The target is the riboflavin biosynthesis protein RibD from Actinomycetes, or a portion of it: MSKRPYVLASAAMSLDGFLDDTSQERLLLSSPEDFARVDQVRAGVDAILVGANTIRTDNPRLLSRSGPSPVKVTLTTSGKLDPAAKFFTTGDVAKLVYAASPAVPELSASLGDAATVVDAGDPVDVHRVLADLAERGIGRLMVEGGSAIHTLFLTEDVVDELHLVVAPFFVGQREAPRFVGAGRFPQGRLMLVETRQLGDVVLLRYLAGRAARDHRRLREAVELAERCPPSTTFRVGAVITDAADNVLATGFSGETDPHDHAEEVALAKLGRDPRLAEATIYSSLEPCSERASRPITCTQHILDAGIPRVVFAWREPDVFVHAQGAELLRAAGREVVEIPELAPLVRQANRHLPGVD

The starting design is a minibinder of 78 residues: GREEEAERLKRRFAALFEEHMAVVRAIKAVAANRSLSRRERRRILRELERIKDILRPILRALYREILPLDPEVQVPFD

A model of the two together, with the target as the first chain:
């Protein structure tokens, strides 16, 4: 079981990289516009995680005002957690405590029904934590720090997306908590996908790891659609990669026959290739689940090829068909990732079709 | 002949496709209509979606009859 949640790390910091100062009062880093944005992000995730030290020092509620509140999660090595903290006492949501093995018995006793205590190994193993969260149905996890938690998640290379807000002042205090501490971070540059001014703060949104690779490969598929010949059907591009993110094949609508779909062209170039069992297929449009010119849909071709992972930008609009490709793939146990921020480019490439805008 | 039958089927397809697109346009207009109550909007959309679902297989069947007669013909739902 290698499945884990999509991990979104979220932090606000001063210009000189601090999450807080050394005062007793909680440092106000963000703007009203950013607080509203963060609340929306919380409403869109299945779980929110903070370190046990954040619970002890900030006593946070971790609730959303703009939608359903997420499951609350924390990690602890020492097992020092107060059952009266707002983490446990507020919100009608599940509370999960992942603890180092030696701390589990006493924590289970002291917390009782206030939280579910889970053995996370000794020392705490973040990969084990993420695997357990996935088993519990958590698909999207927001990580709100503090410093030790951000350091752990980034050095273990389990962050898919980073929201970093920079506030326009300096803290300059040696003892104040930094965004991250010392560690061996993954090499390479993160992919910057958004910068946004929110009052007097700046949001920097980065993708990392597989999320960055998915975005890059899907953009290549989207760009391939520009090569499609003139037609009265969708212009689609597809890219198939192996487990190591090497391109195995590409295809685009009408590449060799006017009725070709991008996915089937790419697959036909490979035939029965054992690498497909660990492959990812990127398609600019949701793979078709209904088709008139040929008996086998692209969704069925992907299933027959044994491809475990499918990434696309634009759900097929419900103009011509009732699109079920994503649902059929998920029902068959395949991982389906949608990157809708690339959908406008796909819509533009298909502006010739009536009713799709 | 084959050419005459293909053209007859294409004309029928074009007429039904225009009916389908009229339903699509109606769905968009009703979804955006703030003068309708939520209940009325939902009811009308359900009926329009049902009509769209009836028209789609008919259009597919016509296309499948046309395709052997004129293999170059393309449709948006292929």
């Amino acid at each position: 079981m290698s499945k884990r949640p999509y991990v979104l790390a979220s932090a606000a910091m001063s210009l000189d990289g601090f999450l807080d100062d050394t005062s007793q009062e909680r440092l106000l880093l963000s703007s009203p516009e950013d607080f509203a944005r963060v609340d929306q992000v919380r409403a869109g995730v299945d779980a929110i995680l903070v370190g046990a030290n954040t619970i002890r020092t900030d006593n946070p509620r971790l609730l959303s005002r703009s939608g359903p509140s997420p499951v609350k999660v924390t990690l602890t090595t020492s097992g020092k957690l107060d059952p009266a903290a707002k983490f446990f006492t507020t919100g009608d949501v599940a509370k999960l405590v992942y603890a180092a093995s030696p701390a589990v018995p006493e924590l289970s006793a002291s917390l009782g029904d206030a939280a579910t205590v889970v053995d996370a190994g000794d020392p705490v193993d973040v990969h084990r934590v993420l695997a357990d969260l996935a088993e519990r149905g958590i698909g999207r996890l927001m990580v709100e720090g503090g410093s030790a938690i951000h350091t752990l998640f980034l050095t273990e290379d389990v962050v898919d997306e980073l929201h970093l807000v920079v506030a326009p002042f300096f803290v300059g205090q040696r003892e104040a908590p930094r965004f991250v501490g010392a560690g061996r971070f993954p090499q390479g540059r993160l992919m910057l996908v958004e910068t946004r001014q929110l009052g007097d703060v700046v949001l920097l949104r980065y993708l990392a790891g597989r999320a960055a690779r998915d975005h890059r490969r899907l953009r290549e598929a989207v760009e391939l659609a520009e090569r499609c010949p003139p037609s009265t059907t969708f212009r689609v591009g597809a890219v198939i990669t192996d487990a190591a993110d090497n391109v195995l094949a590409t295809g685009f609508s009408g590449e060799t026959d006017p009725h070709d779909h991008a996915e089937e062209v790419a697959l036909a170039k490979l035939g029965r290739d054992p690498r497909l069992a660990e492959a990812t297929i990127y398609s600019s449009l949701e793979p078709c689940s209904e088709r008139a010119s040929r008996p086998i849909t692209c969704t069925q071709h992907i299933l027959d090829a044994g491809i475990p992972r499918v990434v696309f930008a634009w759900r097929e609009p419900d103009v011509f068909v009732h699109a079920q490709g994503a649902e059929l793939l998920r029902a068959a146990g395949r991982e389906v990732v949608e990157i809708p921020e690339l959908a406008p480019l796909v819509r533009q490439a298909n502006r010739h079709l009536p009713g799709v805008d | 002949g084959r050419e005459e039958e293909a053209e007859r089927l294409k004309r029928r397809f074009a007429a039904l496709f225009e009916e389908h697109m009229a339903v699509v346009r109606a769905i968009k207009a009703v979804a955006a209509n703030r003068s309708l109550s939520r209940r009325e909007r939902r009811r009308i959309l359900r009926e329009l979606e049902r009509i769209k679902d009836i028209l789609r297989p008919i259009l597919r069947a016509l296309y499948r009859e046309i395709l052997p007669l004129d293999p170059e013909v393309q449709v948006p739902f292929d």

The site consists of target loops around Thr232, His259, Ala292, Phe320 and Pro354. The binder meets them with two helices and a C-terminal loop. Residues numbered up to 78 below are the binder's, and those above 200 are the target's. All structures and binding outcomes here are computer predictions, not measurements. Each candidate is made from, and compared with, the reference: the best design so far.

The first candidate is p.Met21Arg/p.Gln74Asp. Met21, in the first helix, rests against Val319 and Pro354, while Gln74, in the loop, hydrogen-bonds to Thr232 and the Pro258 backbone. Predicted affinity decreases sharply. No reliable bound arrangement emerges. A charge on a nonpolar patch may be costly, but either change could be responsible.

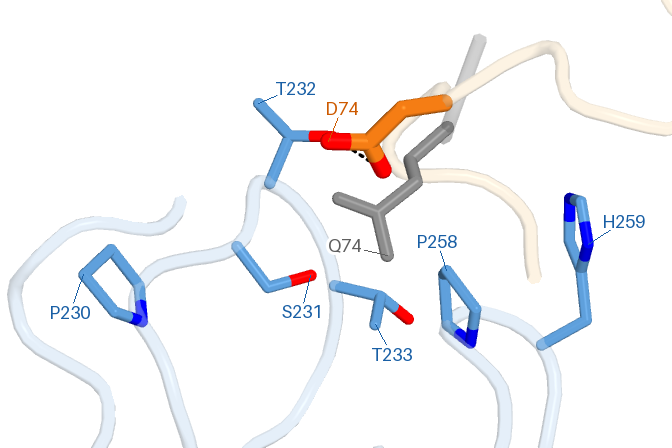
The p.Gln74Asp change, with the old side chain gray, the new one orange, and target residues including Thr232 and Pro258 blue. Throughout, dashed lines are the polar contacts of just the one model drawn; the description keeps to bonds found in a majority of the models.

In the second helix, p.Glu49Lys reverses a negative charge lying near the likewise negative Asp318. The candidate ranks about level with the reference. Lys49 finds no lasting partner, and the apparent repulsion probably costs little.

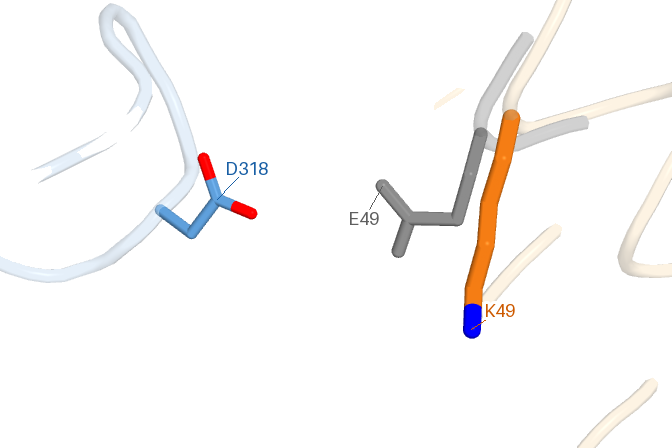
The p.Glu49Lys change with target Asp318.

The pair p.Glu49Asp/p.Phe77Tyr shortens that acid and adds a hydroxyl to a loop ring that touches Ala292 and Phe320. Predicted binding is essentially unchanged. Asp49 makes no stable contact. Tyr77 lies among Phe234, Pro317, Val319, Leu353 and Pro354 and hydrogen-bonds to the backbones of Pro354 and Val356. Phe320 exchanges Phe17 and Pro76 for Arg60 and Val75, so gains and losses may cancel.

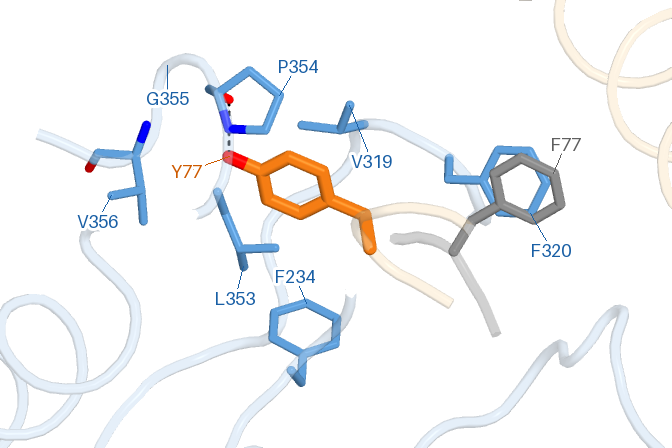
The p.Phe77Tyr change with target Phe234, Phe320, Pro354 and Val356.

With p.Leu67Ile/p.Phe77Ala, a second-helix leucine touching Ser293 becomes its isomer, and the ring against Ala292 and Phe320 is removed. This candidate ranks far worse. It cannot be placed on the target with confidence. Loss of aromatic surface is a plausible cause, though the pairing does not isolate it.

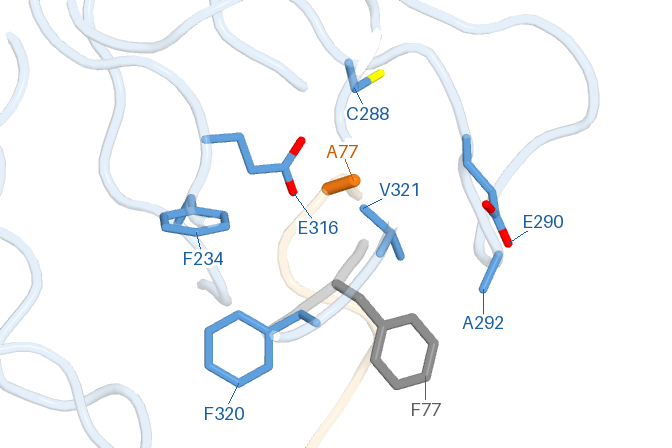
The p.Phe77Ala change with target Phe234, Ala292 and Phe320.

The candidate p.Glu49Arg/p.Leu67Ile again alters the acid near Asp318 and the leucine on Ser293. It is predicted to improve binding and becomes the reference. Arg49 has no steady partner, whereas Ile67 touches His259 as well as Ser293. Lys52 and Leu59 gain contact with Phe320, although His20 loses its hydrogen bond to Val319. The fit of isoleucine may explain the gain, but arginine could contribute. Its acceptance here also points to Ala77 as the preceding candidate's liability.

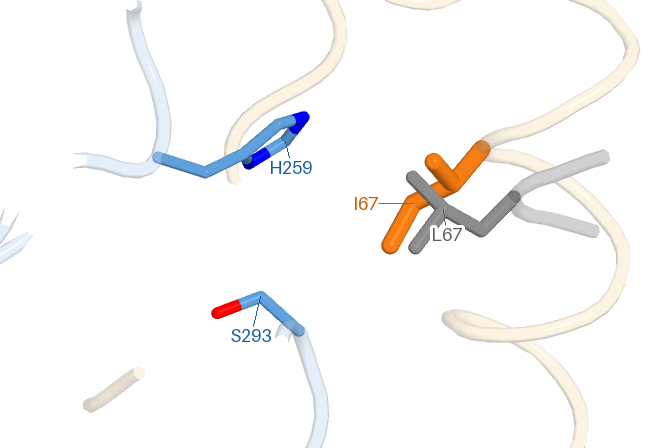
The p.Leu67Ile change with target His259 and Ser293.

In the first helix, p.Phe17Leu replaces a ring lying against Pro354. Predicted affinity decreases. Leu17 touches Phe320 instead, while Lys52 and Arg60 lose their packing there. The smaller side chain seems to fill this space less well.

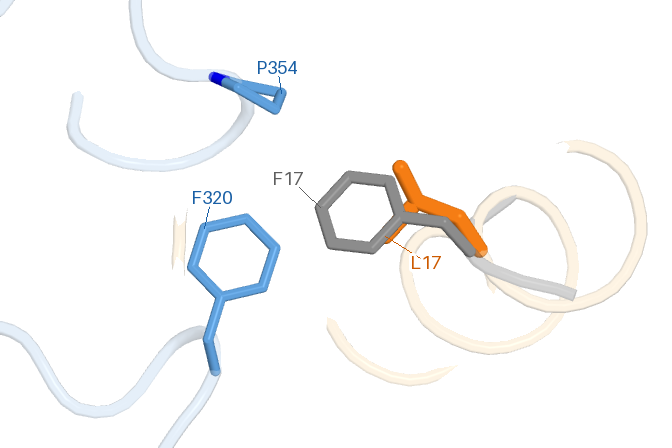
The p.Phe17Leu change with target Phe320 and Pro354.

The change p.Gln74Ser shortens a residue that leans on Pro258, hydrogen-bonds to its backbone and holds Thr232 through the binder's main chain. The result ranks worse. Ser74 keeps only the Thr232 bond, and Asp78 loses a backbone bond to Thr233. Serine probably offers too little bulk to engage Pro258.

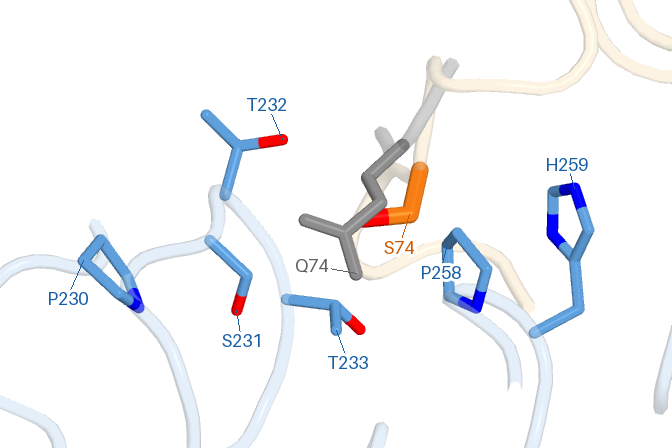
The p.Gln74Ser change with target Thr232, Thr233 and Pro258.

Next door, p.Val75Thr puts a hydroxyl on a residue that only grazes Thr232 and Thr233. Predicted affinity increases, and the change is carried forward. The Thr75 backbone hydrogen-bonds to Thr233, against which Gln74 and Pro76 now settle. His20 regains its bond to Val319, while Lys52 and Leu59 leave Phe320. Because threonine's new bond uses its main chain, the benefit may come from how the loop sits.

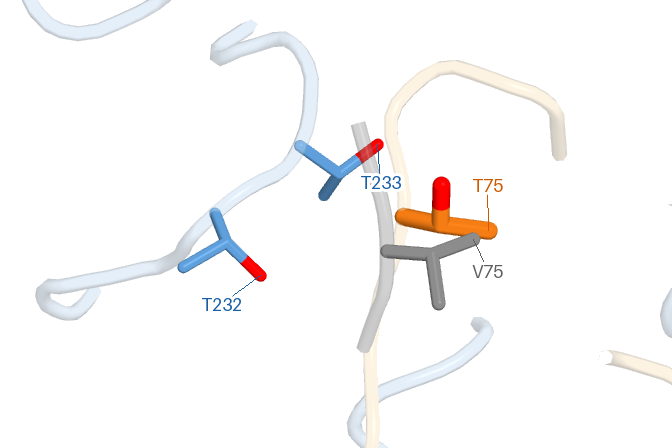
The p.Val75Thr change with target Thr232 and Thr233.

In p.Arg56Gln/p.Gln74Thr, the outgoing second-helix arginine forms a salt bridge with Glu290 and touches His322, and the outgoing glutamine contacts Ser231, Thr232, Thr233 and Pro258. The candidate ranks better, and both changes enter the reference. Gln56 lies against Phe320 and hydrogen-bonds to the backbones of Val319 and Phe320. Thr74 adds hydrogen bonds to Thr232 while still touching Thr233 and Pro258, perhaps helped by the methyl group that serine lacks. Both neutral polar residues appear suited to exposed loop backbone, and neither can take sole credit.

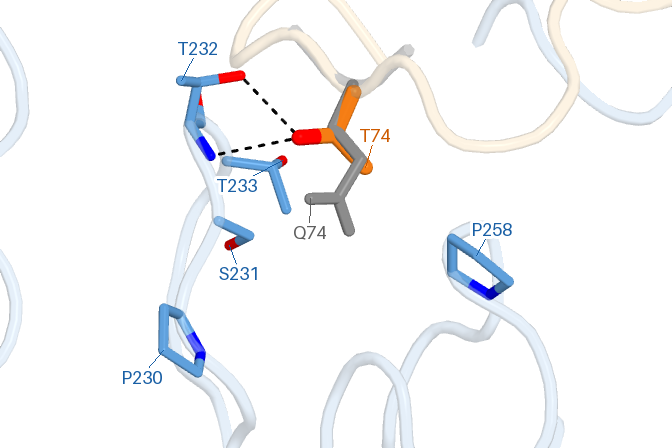
The p.Gln74Thr change with target Thr232, Thr233 and Pro258.

The change p.Lys28Arg concerns a first-helix hydrogen bond to the Gly355 backbone. Predicted affinity holds steady, and lysine stays. Arginine preserves the bond and adds some packing on Gly355, suggesting that either long donor serves.

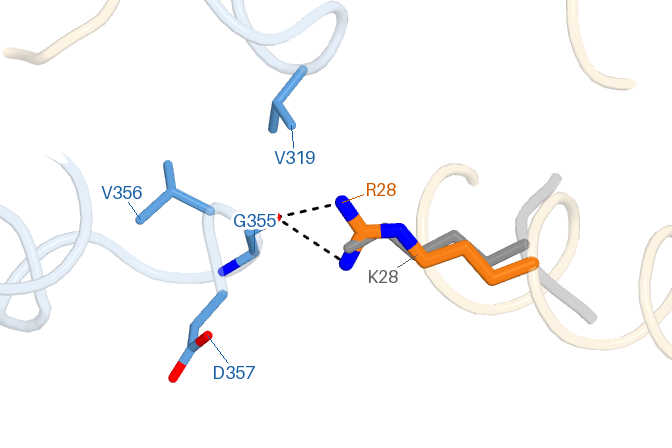
The p.Lys28Arg change with target Gly355, Val356 and Asp357.

In the loop, p.Pro71Ala replaces a proline whose backbone hydrogen-bonds to His259. This is predicted to impair binding. Ala71 loses the bond and only brushes Pro258 and His259. Alanine has the same carbonyl, so proline's rigid ring probably serves to orient it.

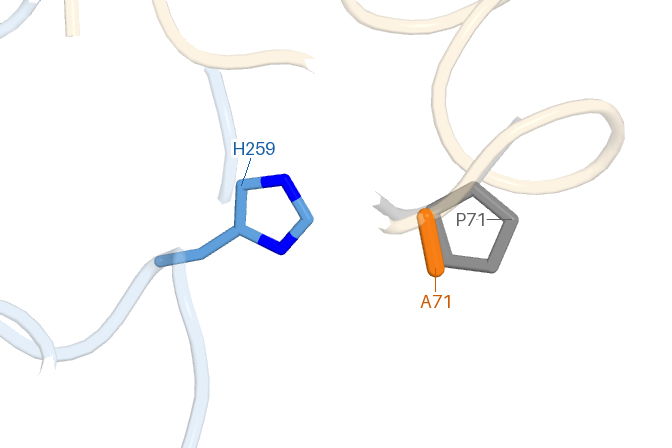
The p.Pro71Ala change with target His259.

The candidate p.His20Leu/p.Ile67Leu removes a first-helix histidine that bonds to the Val319 backbone and touches Val319 and Phe320, and it restores leucine beside His259 and Ser293. It ranks worse than the reference. Leu67 keeps both neighbours, but Leu20 scarcely reaches Val319, and Met21 loses that contact. Leucine's inability to replace the histidine hydrogen bond is a likely cause, though position 67 may share the cost.

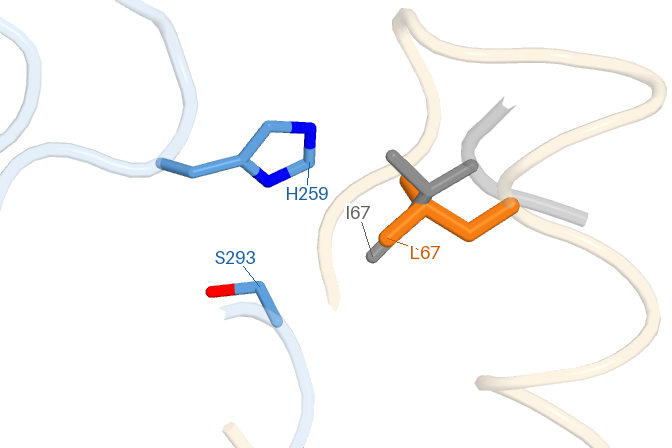
The p.Ile67Leu change with target His259 and Ser293.

With p.Glu72Lys, the charge is reversed on a loop residue in marginal contact with Pro258. The ranking hardly moves, and the reference stands. Lys72 is just as peripheral, which probably explains the indifference.

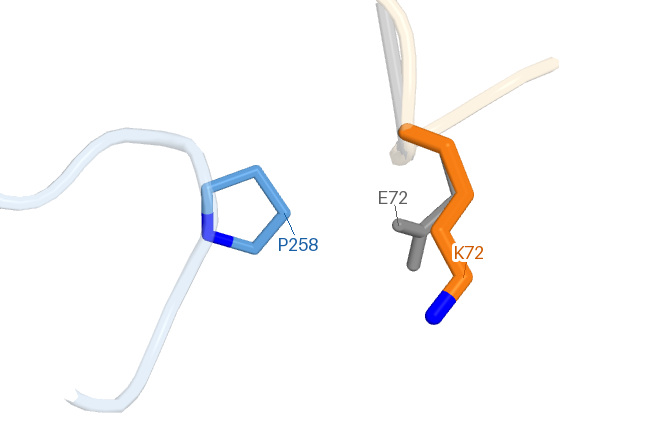
The p.Glu72Lys change with target Pro258.

The pair p.Ile58Glu/p.Leu62Val alters second-helix residues that have no persistent target contact. Predicted binding stays much the same, and neither change is kept. The replacements also remain off the interface, where they presumably have little influence on recognition.

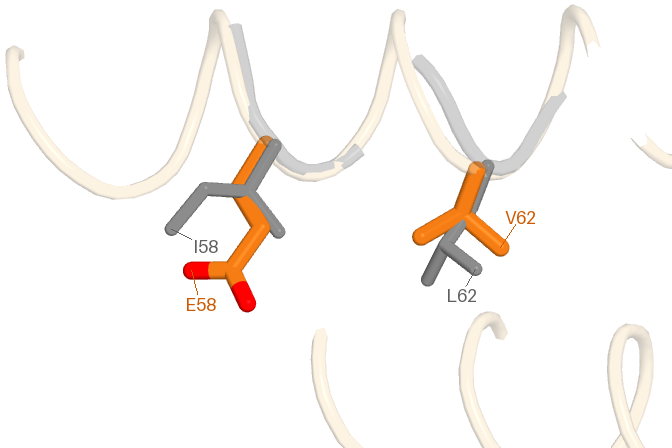
The p.Ile58Glu/p.Leu62Val changes, with no target residue near enough to draw.

In p.Phe17Met/p.Arg60Met, the ring on Phe320 and Pro354 is replaced along with a second-helix arginine that pairs with Glu290, touches Ala292 and bonds to the Phe320 backbone. The candidate ranks alongside the reference without displacing it. Met17 touches Phe320, Met60 lies along Arg291 and Ala292, and Gln56 picks up a hydrogen bond to Glu290. These contacts may compensate for the lost salt bridge.

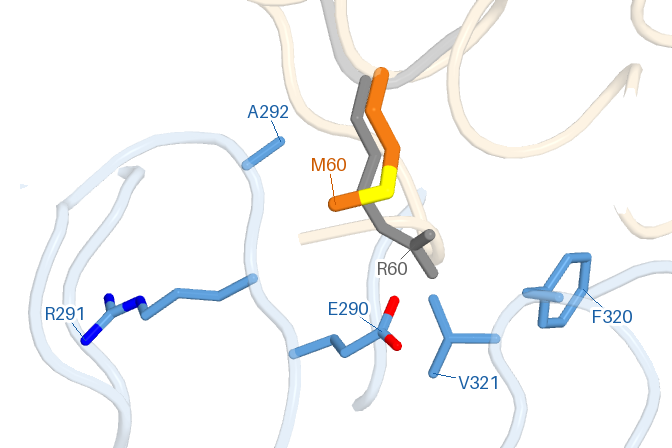
The p.Arg60Met change with target Glu290, Arg291 and Ala292.

The candidate p.Arg60Ala/p.Pro76Phe truncates the same arginine and replaces a loop proline nestled among Phe234, Phe320 and Leu353. It is predicted to impair binding severely. Ala60 hardly reaches Ala292, Phe76 sits against Leu353 and Pro354, and Pro71 loses its bond to His259. Lost helix contacts, a displaced loop or both could account for this.

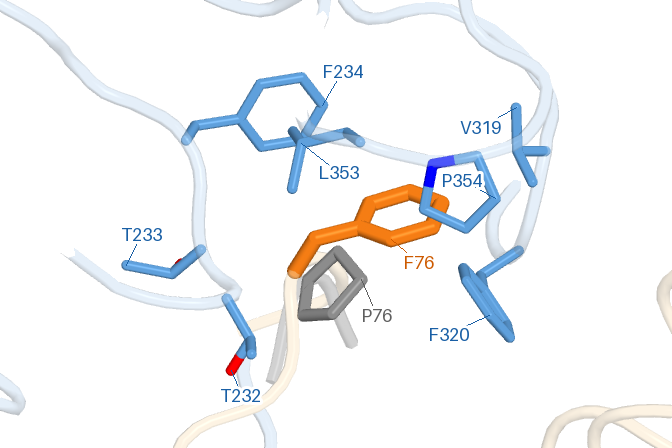
The p.Pro76Phe change with target Phe234, Phe320, Leu353 and Pro354.

With p.Thr74Leu/p.Pro76Ile, aliphatic side chains replace that proline and the threonine bonded to Thr232. Predicted affinity decreases steeply. Leu74 retains the main-chain bond but lacks threonine's hydroxyl. Ile76 keeps proline's neighbours and adds Thr233, so its own contacts do not explain the decline. Farther away, the salt bridge from Lys52 to Asp318 and some first-helix packing disappear. Lost hydrogen bonds and a more flexible loop may both contribute.

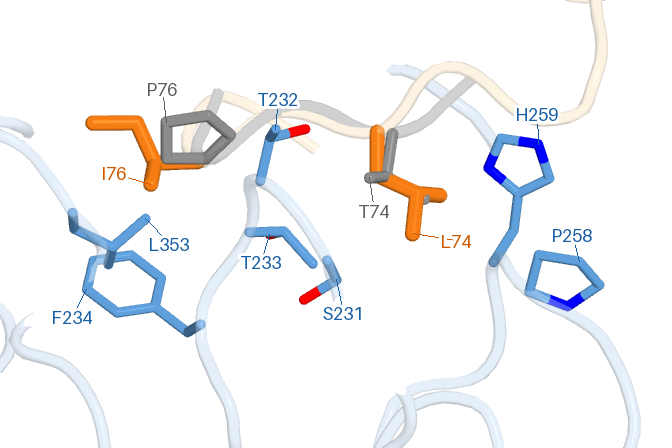
The p.Thr74Leu/p.Pro76Ile changes with target Thr232, Thr233, Phe234 and Pro258.

The best design carries p.Glu49Arg/p.Arg56Gln/p.Leu67Ile/p.Gln74Thr/p.Val75Thr, ranks far better than the start and has a confidently predicted interface: GREEEAERLKRRFAALFEEHMAVVRAIKAVAANRSLSRRERRRILRELRRIKDILQPILRALYREIIPLDPEVTTPFD

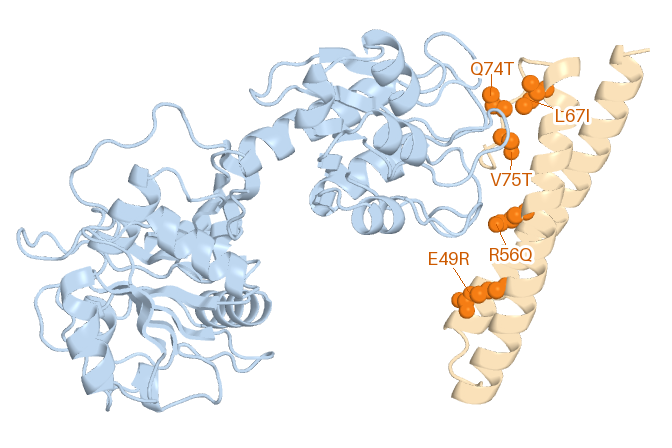
The whole final complex, with the target pale blue, the binder pale orange and side chains that differ from the start as orange spheres.

Against this target, the predictions favor nonpolar cover for Val319, Phe320, Leu353 and Pro354, bordered by hydrogen bonds to exposed backbone. The binder's Phe17, Met21, Val24, Pro76 and Phe77 supply the cover, with tyrosine apparently acceptable at 77. Donors at 20, 28 and 56 reach the target backbone, and Lys52 pairs with Asp318. Around His259, Ala292 and Ser293, the favored design uses aromatic Tyr63, branched Ile67, hydrogen-bonding Asp78 and a long side chain at 60 that need not be charged. In the binder's loop, the predictions favor prolines at 71 and 76 and threonines at 74 and 75, which lie along the target's Thr232 and Thr233.

They disfavor leucine at 17, alanine at 71 and serine at 74. With less certainty, because the changes come in pairs, they also argue against charges at 21 or 74, leucine at 20 or 74, alanine at 60 or 77, and bulky replacements for Pro76. Charge reversal alone at 49 or 72, or the changes tried at 58 and 62, leaves predicted binding about where it was.